# Side-chain changes in a minibinder against a DUF4258 protein

The target is a DUF4258 domain-containing protein from an Anaerolineales bacterium.

Target sequence: MTKINFELIREKVREGDYEISVHATERMRRRGITLDHVENAIISGEIIERDPRARPFPKCIFWGFTVPKGESIHVVCSITPKSKVVTVYFPEEDEWARDRYRAGEL

Starting design, a 91-residue minibinder: MSYKEKLKKLIREYRRNSKRRSTRRERKRLYMRLYFFLADEFGFDEDILKLILSFFFNNDEKFIRIINYLINSEEYEDIVDKILKELKKEQ

Computed backbone of the complex, before any changes:
Amino acid sequence: MTKINFELIREKVREGDYEISVHATERMRRRGITLDHVENAIISGEIIERDPRARPFPKCIFWGFTVPKGESIHVVCSITPKSKVVTVYFPEEDEWARDRYRAGEL
Amino acid sequence: MSYKEKLKKLIREYRRNSKRRSTRRERKRLYMRLYFFLADEFGFDEDILKLILSFFFNNDEKFIRIINYLINSEEYEDIVDKILKELKKEQ
């Protein structure tokens, strides 16, 4: 039974016992995403994807939003060897719209 | 304030946080401020920033030594070489 409890990442974040990748830090800098936004998304957000077979480490995606703008953000975390923020991004509304209006499918 | 003075101020703040029992969150905020400063001031890419900041959480003395190389160096290539030497040292 390989059962990974991604919810444990929330506890580690509450304790401050987690890492942030250099890549995630650069994304935060470029997009104006704060540490508070990231932590809130992990602690209070929803896990919208779980990938226990991801390489090199199992990962999941937390969904939350910025304050005060209320923009959705996705926070990608791995759980081993240590809880770590791998990347952060705004879900692309353009890709969502393109998926709905895929011209080649008409 | 010159980037050297800003770095010296950041080193003092780093040492203070090491001396008192700063929360892990406070240290992460300092890490983020330093990352943003180095990226904006020197234009370092992610790979170089990874090298510079590699000891931030793990070895205070090596980290301070790396930042001192930045304060004292005149050329980008000299900085990278010194950082690579520091990473190679047996400890």

The site combines a loop, target G16 to S21, with helical surface that includes target V22, T25, M28, R29 and L35. The binder meets it mainly through helix 2, with support from helix 3. All structures and binding outcomes here are a model's in silico predictions, not measurements. Each step alters the current lead, the best design so far, and its changes are carried forward only if they improve on it.

## Helix 2 and the edge of helix 3

In step 1, the R24->W and E46->N substitutions reduce predicted affinity for the target. Binder R24 lies against target G16 and forms a salt bridge with D17, while binder E46 rests on target V22 and H23. The variant cannot be placed reliably, so the loss of these contacts is only a possible cause.

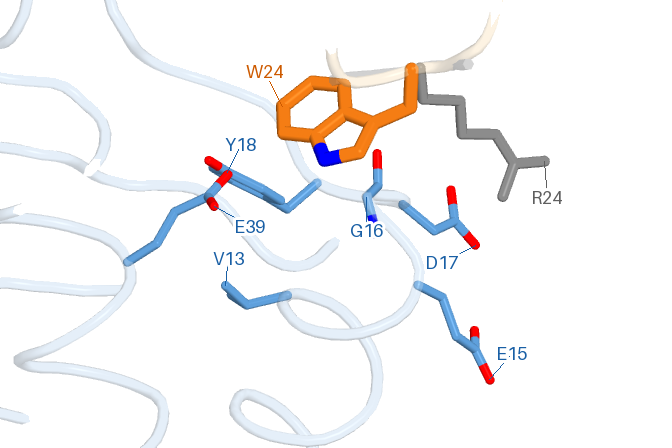
R24->W overlaid on the earlier pose near target G16 and D17, with the old side chain gray, the new one orange and target residues blue. Here and below, any dashes link polar atoms that lie close in one sampled model; some don't hold up in repeat predictions, and the text doesn't count them.

In step 2, K28->A with E46->A is expected to leave the binder holding the target less tightly. Binder K28 hydrogen-bonds to the backbone of target G16 and Y18 and leans on Y18 and I20. Alanine is probably too short to replace either long side chain, although no dependable pose is available to show this.

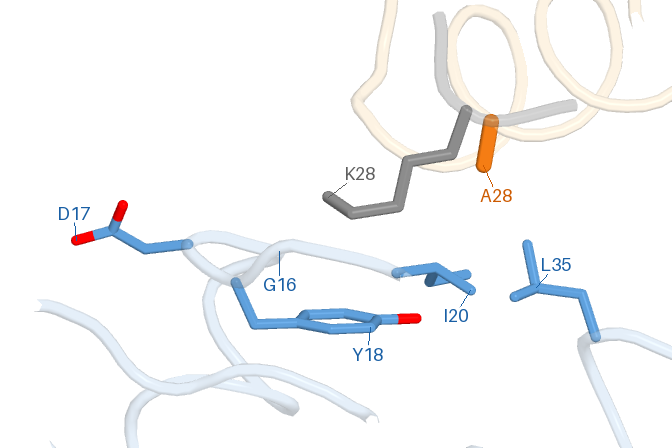
K28->A overlaid on the earlier pose, beside target G16, Y18 and I20.

Introducing M32->I in step 3 greatly raises predicted affinity, and this variant becomes the current lead. Methionine contacts target T25 and M28, whereas isoleucine contacts target L35. The branched, less flexible side chain may seat better in this largely nonpolar patch.

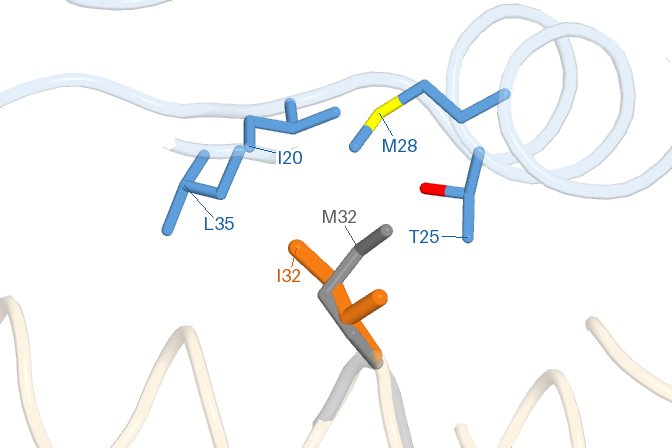
M32->I among target I20, T25, M28 and L35.

In step 4, the Y31->A and D40->Y substitutions sharply reduce computed affinity. Binder Y31 only grazes target V22 and T25, and binder D40 forms a salt bridge with target R29 that tyrosine cannot make. The variant's placement is uncertain, and either change could be responsible.

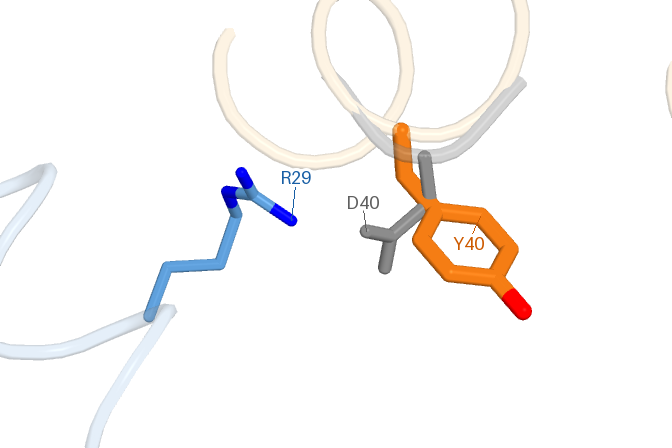
D40->Y overlaid on the earlier pose, next to target R29.

In step 5, E46->N with K50->A is predicted to leave the binder far less tightly bound. Both original residues project from helix 3 onto target V22, and E46 also reaches target H23. Shorter side chains may uncover this surface, but the model settles on no convincing pose.

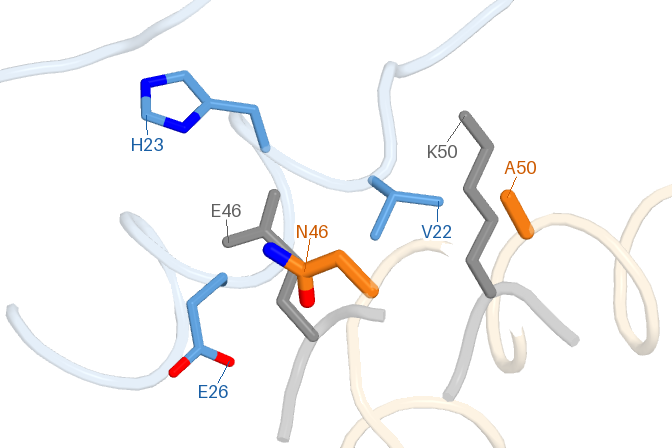
E46->N and K50->A near target V22, H23 and E26.

## The target loop and the adjoining helix

Introducing K28->I and Y31->G in step 6 greatly lowers predicted affinity. Binder I28 touches target G16 and Y18 without lysine's hydrogen bonds, and binder G31 makes no lasting contact. Binder I32 and F36 gain contact with target T25, but binder R25 loses its hydrogen bonds to the backbone of target V13 and R14, suggesting that helix 2 shifts.

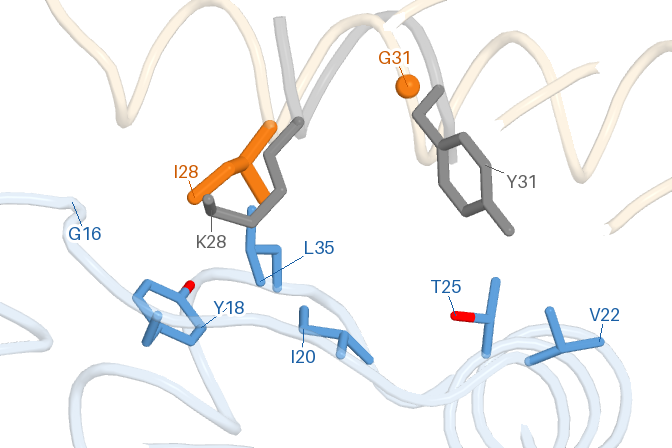
K28->I and Y31->G with target G16, Y18, I20, V22 and T25.

In step 7, the Y31->W and Y35->I substitutions strongly reduce modelled affinity. Binder Y35 spans target V22, T25, E26 and R29 and hydrogen-bonds to E26, whereas isoleucine merely brushes T25. Binder W31 finds no steady partner, and R25 again loses its backbone hydrogen bonds. Losing the broad tyrosine ring at 35 is a plausible cause, though it is not tested alone.

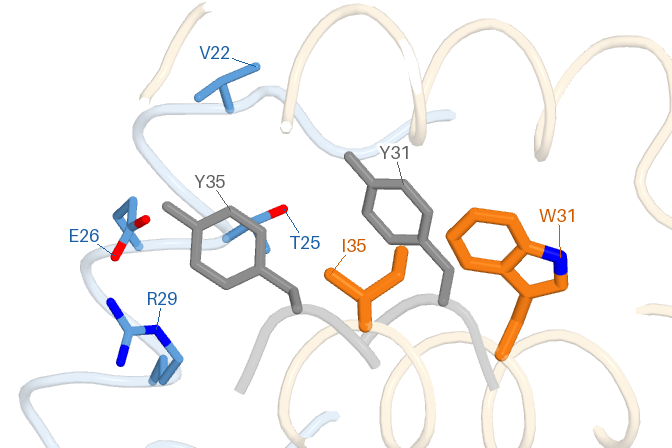
Y35->I and Y31->W facing target V22, T25, E26 and R29.

In step 8, K28->I with E75->S is expected to make the binder grip more tightly, and both changes join the current lead. Binder I28 trades backbone hydrogen bonds for packing against target G16, Y18, I20 and L35. Binder Y31 gains a hydrogen bond to the backbone of target I20, and binder I32 gains target I20 and T25, although binder R29 loses its salt bridge to target D36. Binder position 75, in a loop, has no steady target contact, so I28 is the likelier contributor. Its presence in step 6 suggests that Y31->G drives the loss there.

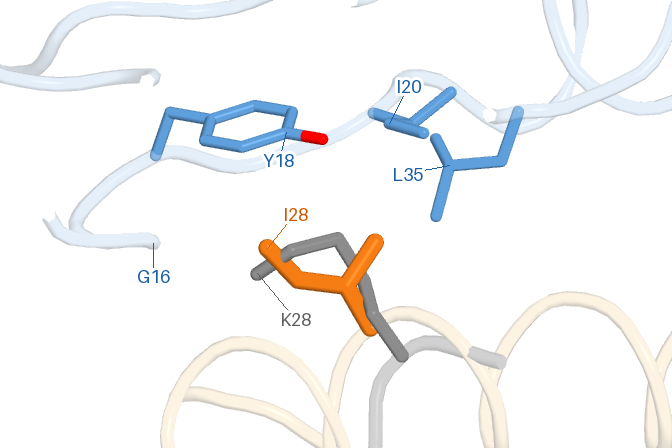
K28->I among target G16, Y18, I20 and L35.

Introducing F36->Q and K50->Y in step 9 lowers predicted affinity by a wide margin. Binder F36 covers target T25, M28 and R29, of which glutamine retains only R29, and binder I32 also loses target T25. Binder Y50 still meets target V22, which points tentatively to lost nonpolar coverage at position 36.

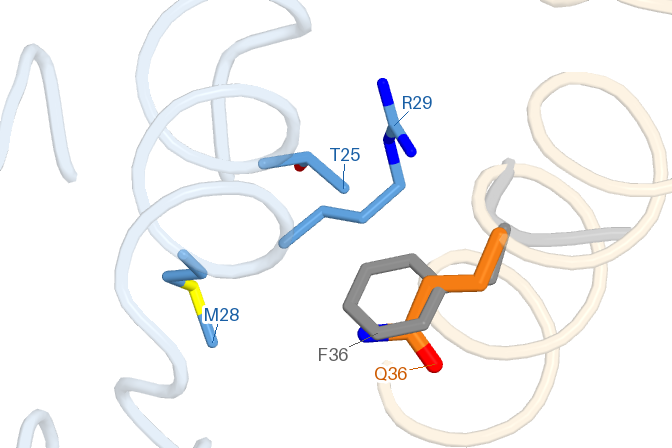
F36->Q beside target T25, M28 and R29.

In step 10, the I28->T substitution greatly reduces computed affinity. Threonine only skims target Y18, I20 and L35, where isoleucine packs. Binder Y31 and I32 lose their holds on target I20, and binder F57 leaves target E19, while the salt bridge to target D36 returns. A smaller, more polar side chain apparently cannot fill this patch or keep its neighbours seated.

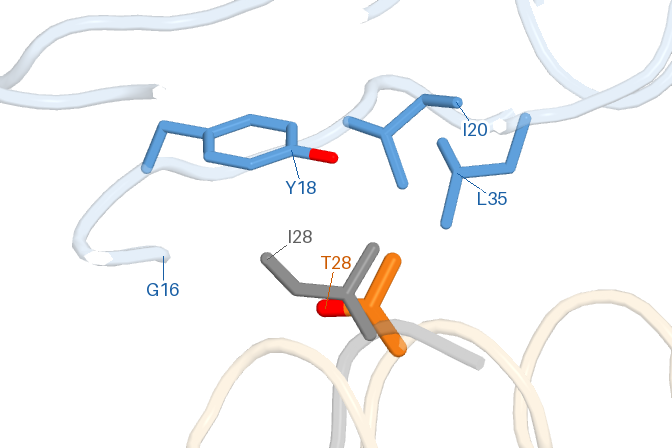
I28->T among target G16, Y18, I20 and L35.

## The charged rim

In step 11, F57->V is predicted to leave the binder less tightly bound. Binder F57, on helix 3, lies against target E19, and valine makes no steady contact, presumably for lack of reach. Binder I32 also loses target T25, and binder E46 loses a hydrogen bond to target H23.

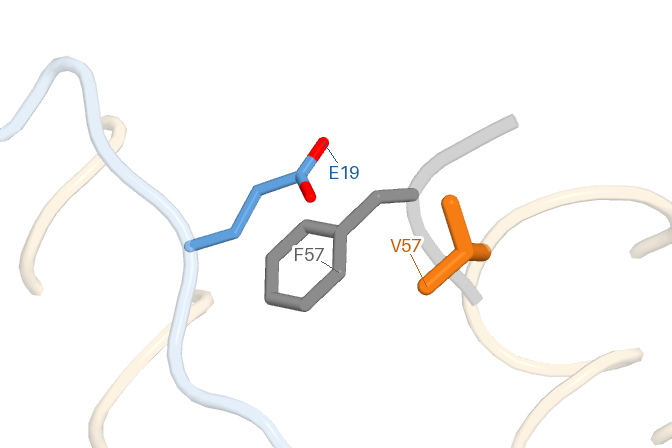
F57->V near target E19.

Introducing F36->W and D40->E in step 12 lowers modelled affinity. Tryptophan keeps target R29 but gives up T25 and M28. Glutamate carries the same charge as aspartate yet forms no salt bridge to target R29. Size and geometry seem to matter here as well as chemical class.

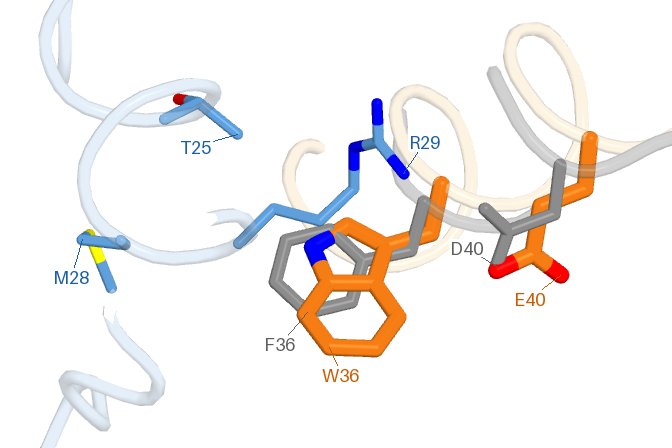
F36->W and D40->E beside target T25, M28 and R29.

In step 13, the R29->K and D40->W substitutions sharply reduce predicted affinity. Binder R29 only lightly touches target L35 and D36, whereas binder D40 pairs with target R29. No trustworthy pose emerges, but removing the acid is the more drastic change and echoes step 4.

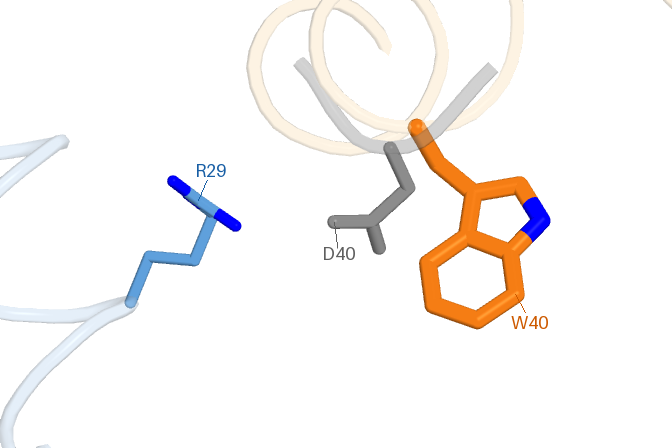
D40->W overlaid on the earlier pose, next to target R29.

## The central patch and the helices behind it

In step 14, Y31->V with K50->L is expected to loosen binding greatly. Valine loses tyrosine's hydrogen bond to the backbone of target I20 and makes no steady contact, while binder L50 still meets target V22. Binder R24 loses its salt bridge to target D17, and binder R29 pairs with target D36 and E39. Helix 2 may sit differently without the ring at 31.

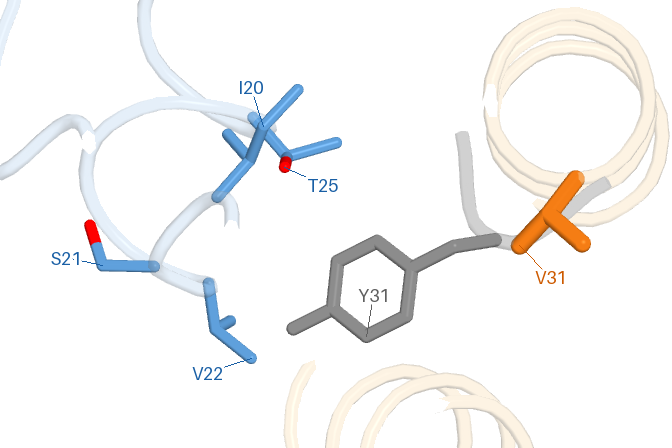
Y31->V near target I20, S21, V22 and T25.

Introducing Y31->F and L84->R in step 15 raises predicted affinity, and both enter the current lead. Phenylalanine gives up the hydrogen bond but packs against target I20, S21 and V22. Binder L53 gains target V22, while binder I28 loses target I20. Binder position 84, on helix 5, has no steady target contact, so better ring packing is the likelier explanation, though it is not isolated.

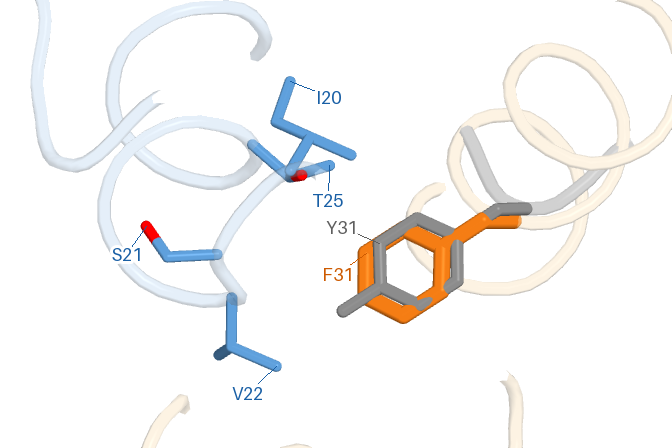
Y31->F near target I20, S21, V22 and T25.

In step 16, the R12->E and I64->F substitutions reduce computed affinity. These positions, on binder helices 1 and 4, have no lasting target contact before or after. Binder Y35 loses target R29 and binder L53 loses target V22, but the contacts do not explain how.

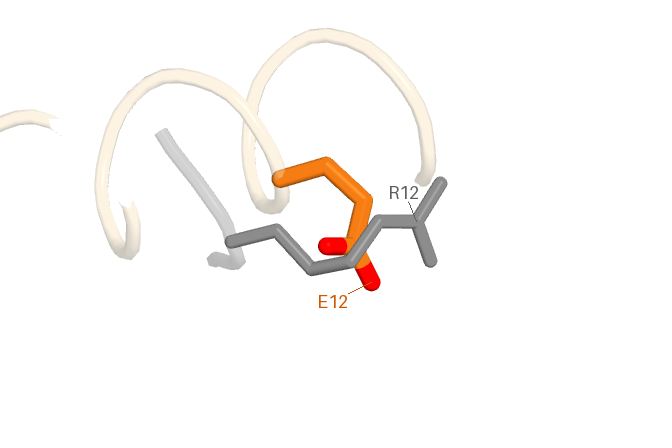
R12->E, with no target residue close enough to draw.

In step 17, I28->F with L53->F is predicted to leave the binder far less tightly bound. Binder I28 fits against target Y18 and L35, and binder L53 against target V22. The larger rings may crowd these surfaces, although there is no reliable pose to confirm it.

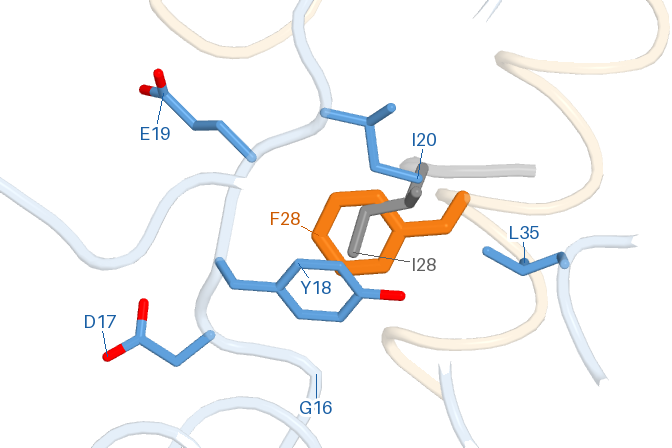
I28->F beside target G16 to I20 and L35.

Introducing R24->A and F31->I in step 18 greatly lowers modelled affinity. Alanine retains target G16 but loses D17, and isoleucine makes none of the ring's contacts with target I20, S21 and V22. Binder R25 also loses its backbone hydrogen bonds. New salt bridges from binder R29 to target D36 and E39 apparently do not compensate.

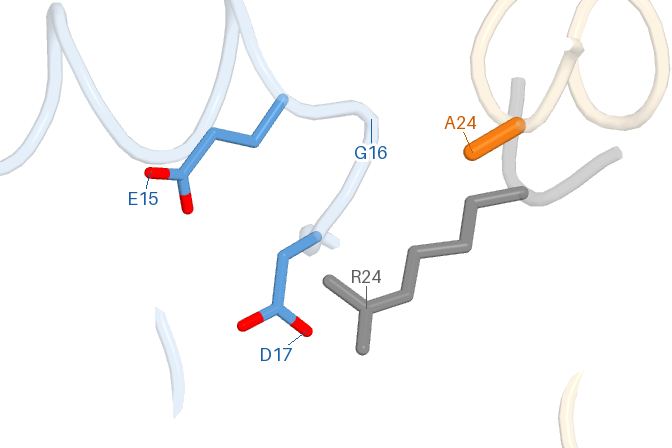
R24->A near target E15, G16 and D17.

In step 19, the I28->K and I32->L substitutions strongly reduce predicted affinity. Lysine restores the hydrogen bonds to the backbone of target G16 and Y18. However, leucine touches only target L35, where isoleucine also reaches I20, T25 and M28, and binder R25 loses its backbone hydrogen bonds. Consistent with steps 3 and 8, close nonpolar fit seems worth more here than lysine's polar contacts.

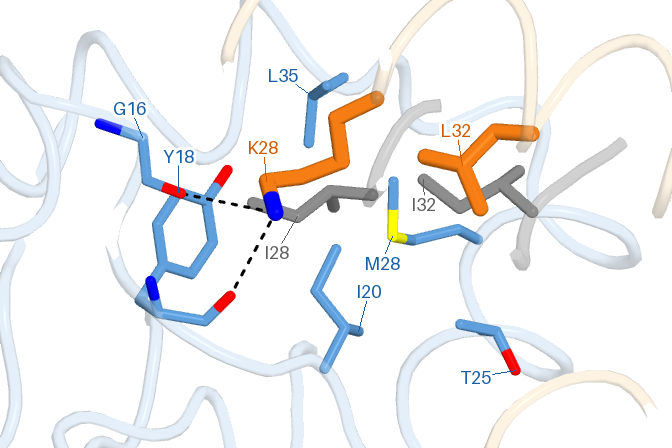
I28->K and I32->L with target G16, Y18, I20, T25, M28 and L35.

## The interface as a whole

The best design is that of step 15, which carries K28->I, Y31->F, M32->I, E75->S and L84->R. It is predicted to bind far better than the starting design, with a confidently modelled interface.

Final sequence: MSYKEKLKKLIREYRRNSKRRSTRRERIRLFIRLYFFLADEFGFDEDILKLILSFFFNNDEKFIRIINYLINSESYEDIVDKIRKELKKEQ

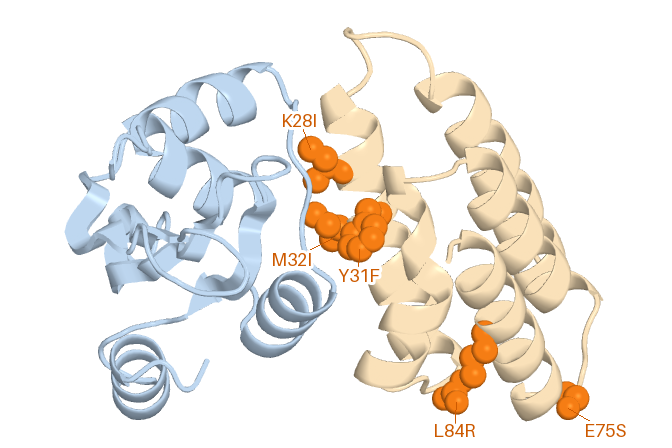
The final complex, with the target pale blue, the binder pale orange and side chains that differ from the start as orange spheres.

The predictions favor a nonpolar centre on binder helix 2: isoleucine at 28 and 32 over target Y18, I20, T25, M28 and L35, and phenylalanine at 31 along target I20 to V22. They favor keeping the aromatic binder Y35 and F36 over target T25 and R29. At the edges they favor binder R24 opposite target D17, binder R25 against target E39 and the V13 and R14 backbone, and binder D40 opposite target R29. On helix 3, binder E46, K50 and L53 cover target V22, and binder F57 reaches target E19.

The predictions disfavor threonine at binder position 28, methionine at 32 and valine at 57, each tested alone. Paired changes argue, less conclusively, against small, aliphatic or oversized residues at 31, a ring at 28, and replacing binder Y35, F36 or D40. They also argue against trading central packing for a salt bridge to target D36, which repeatedly appears in designs predicted to bind more weakly.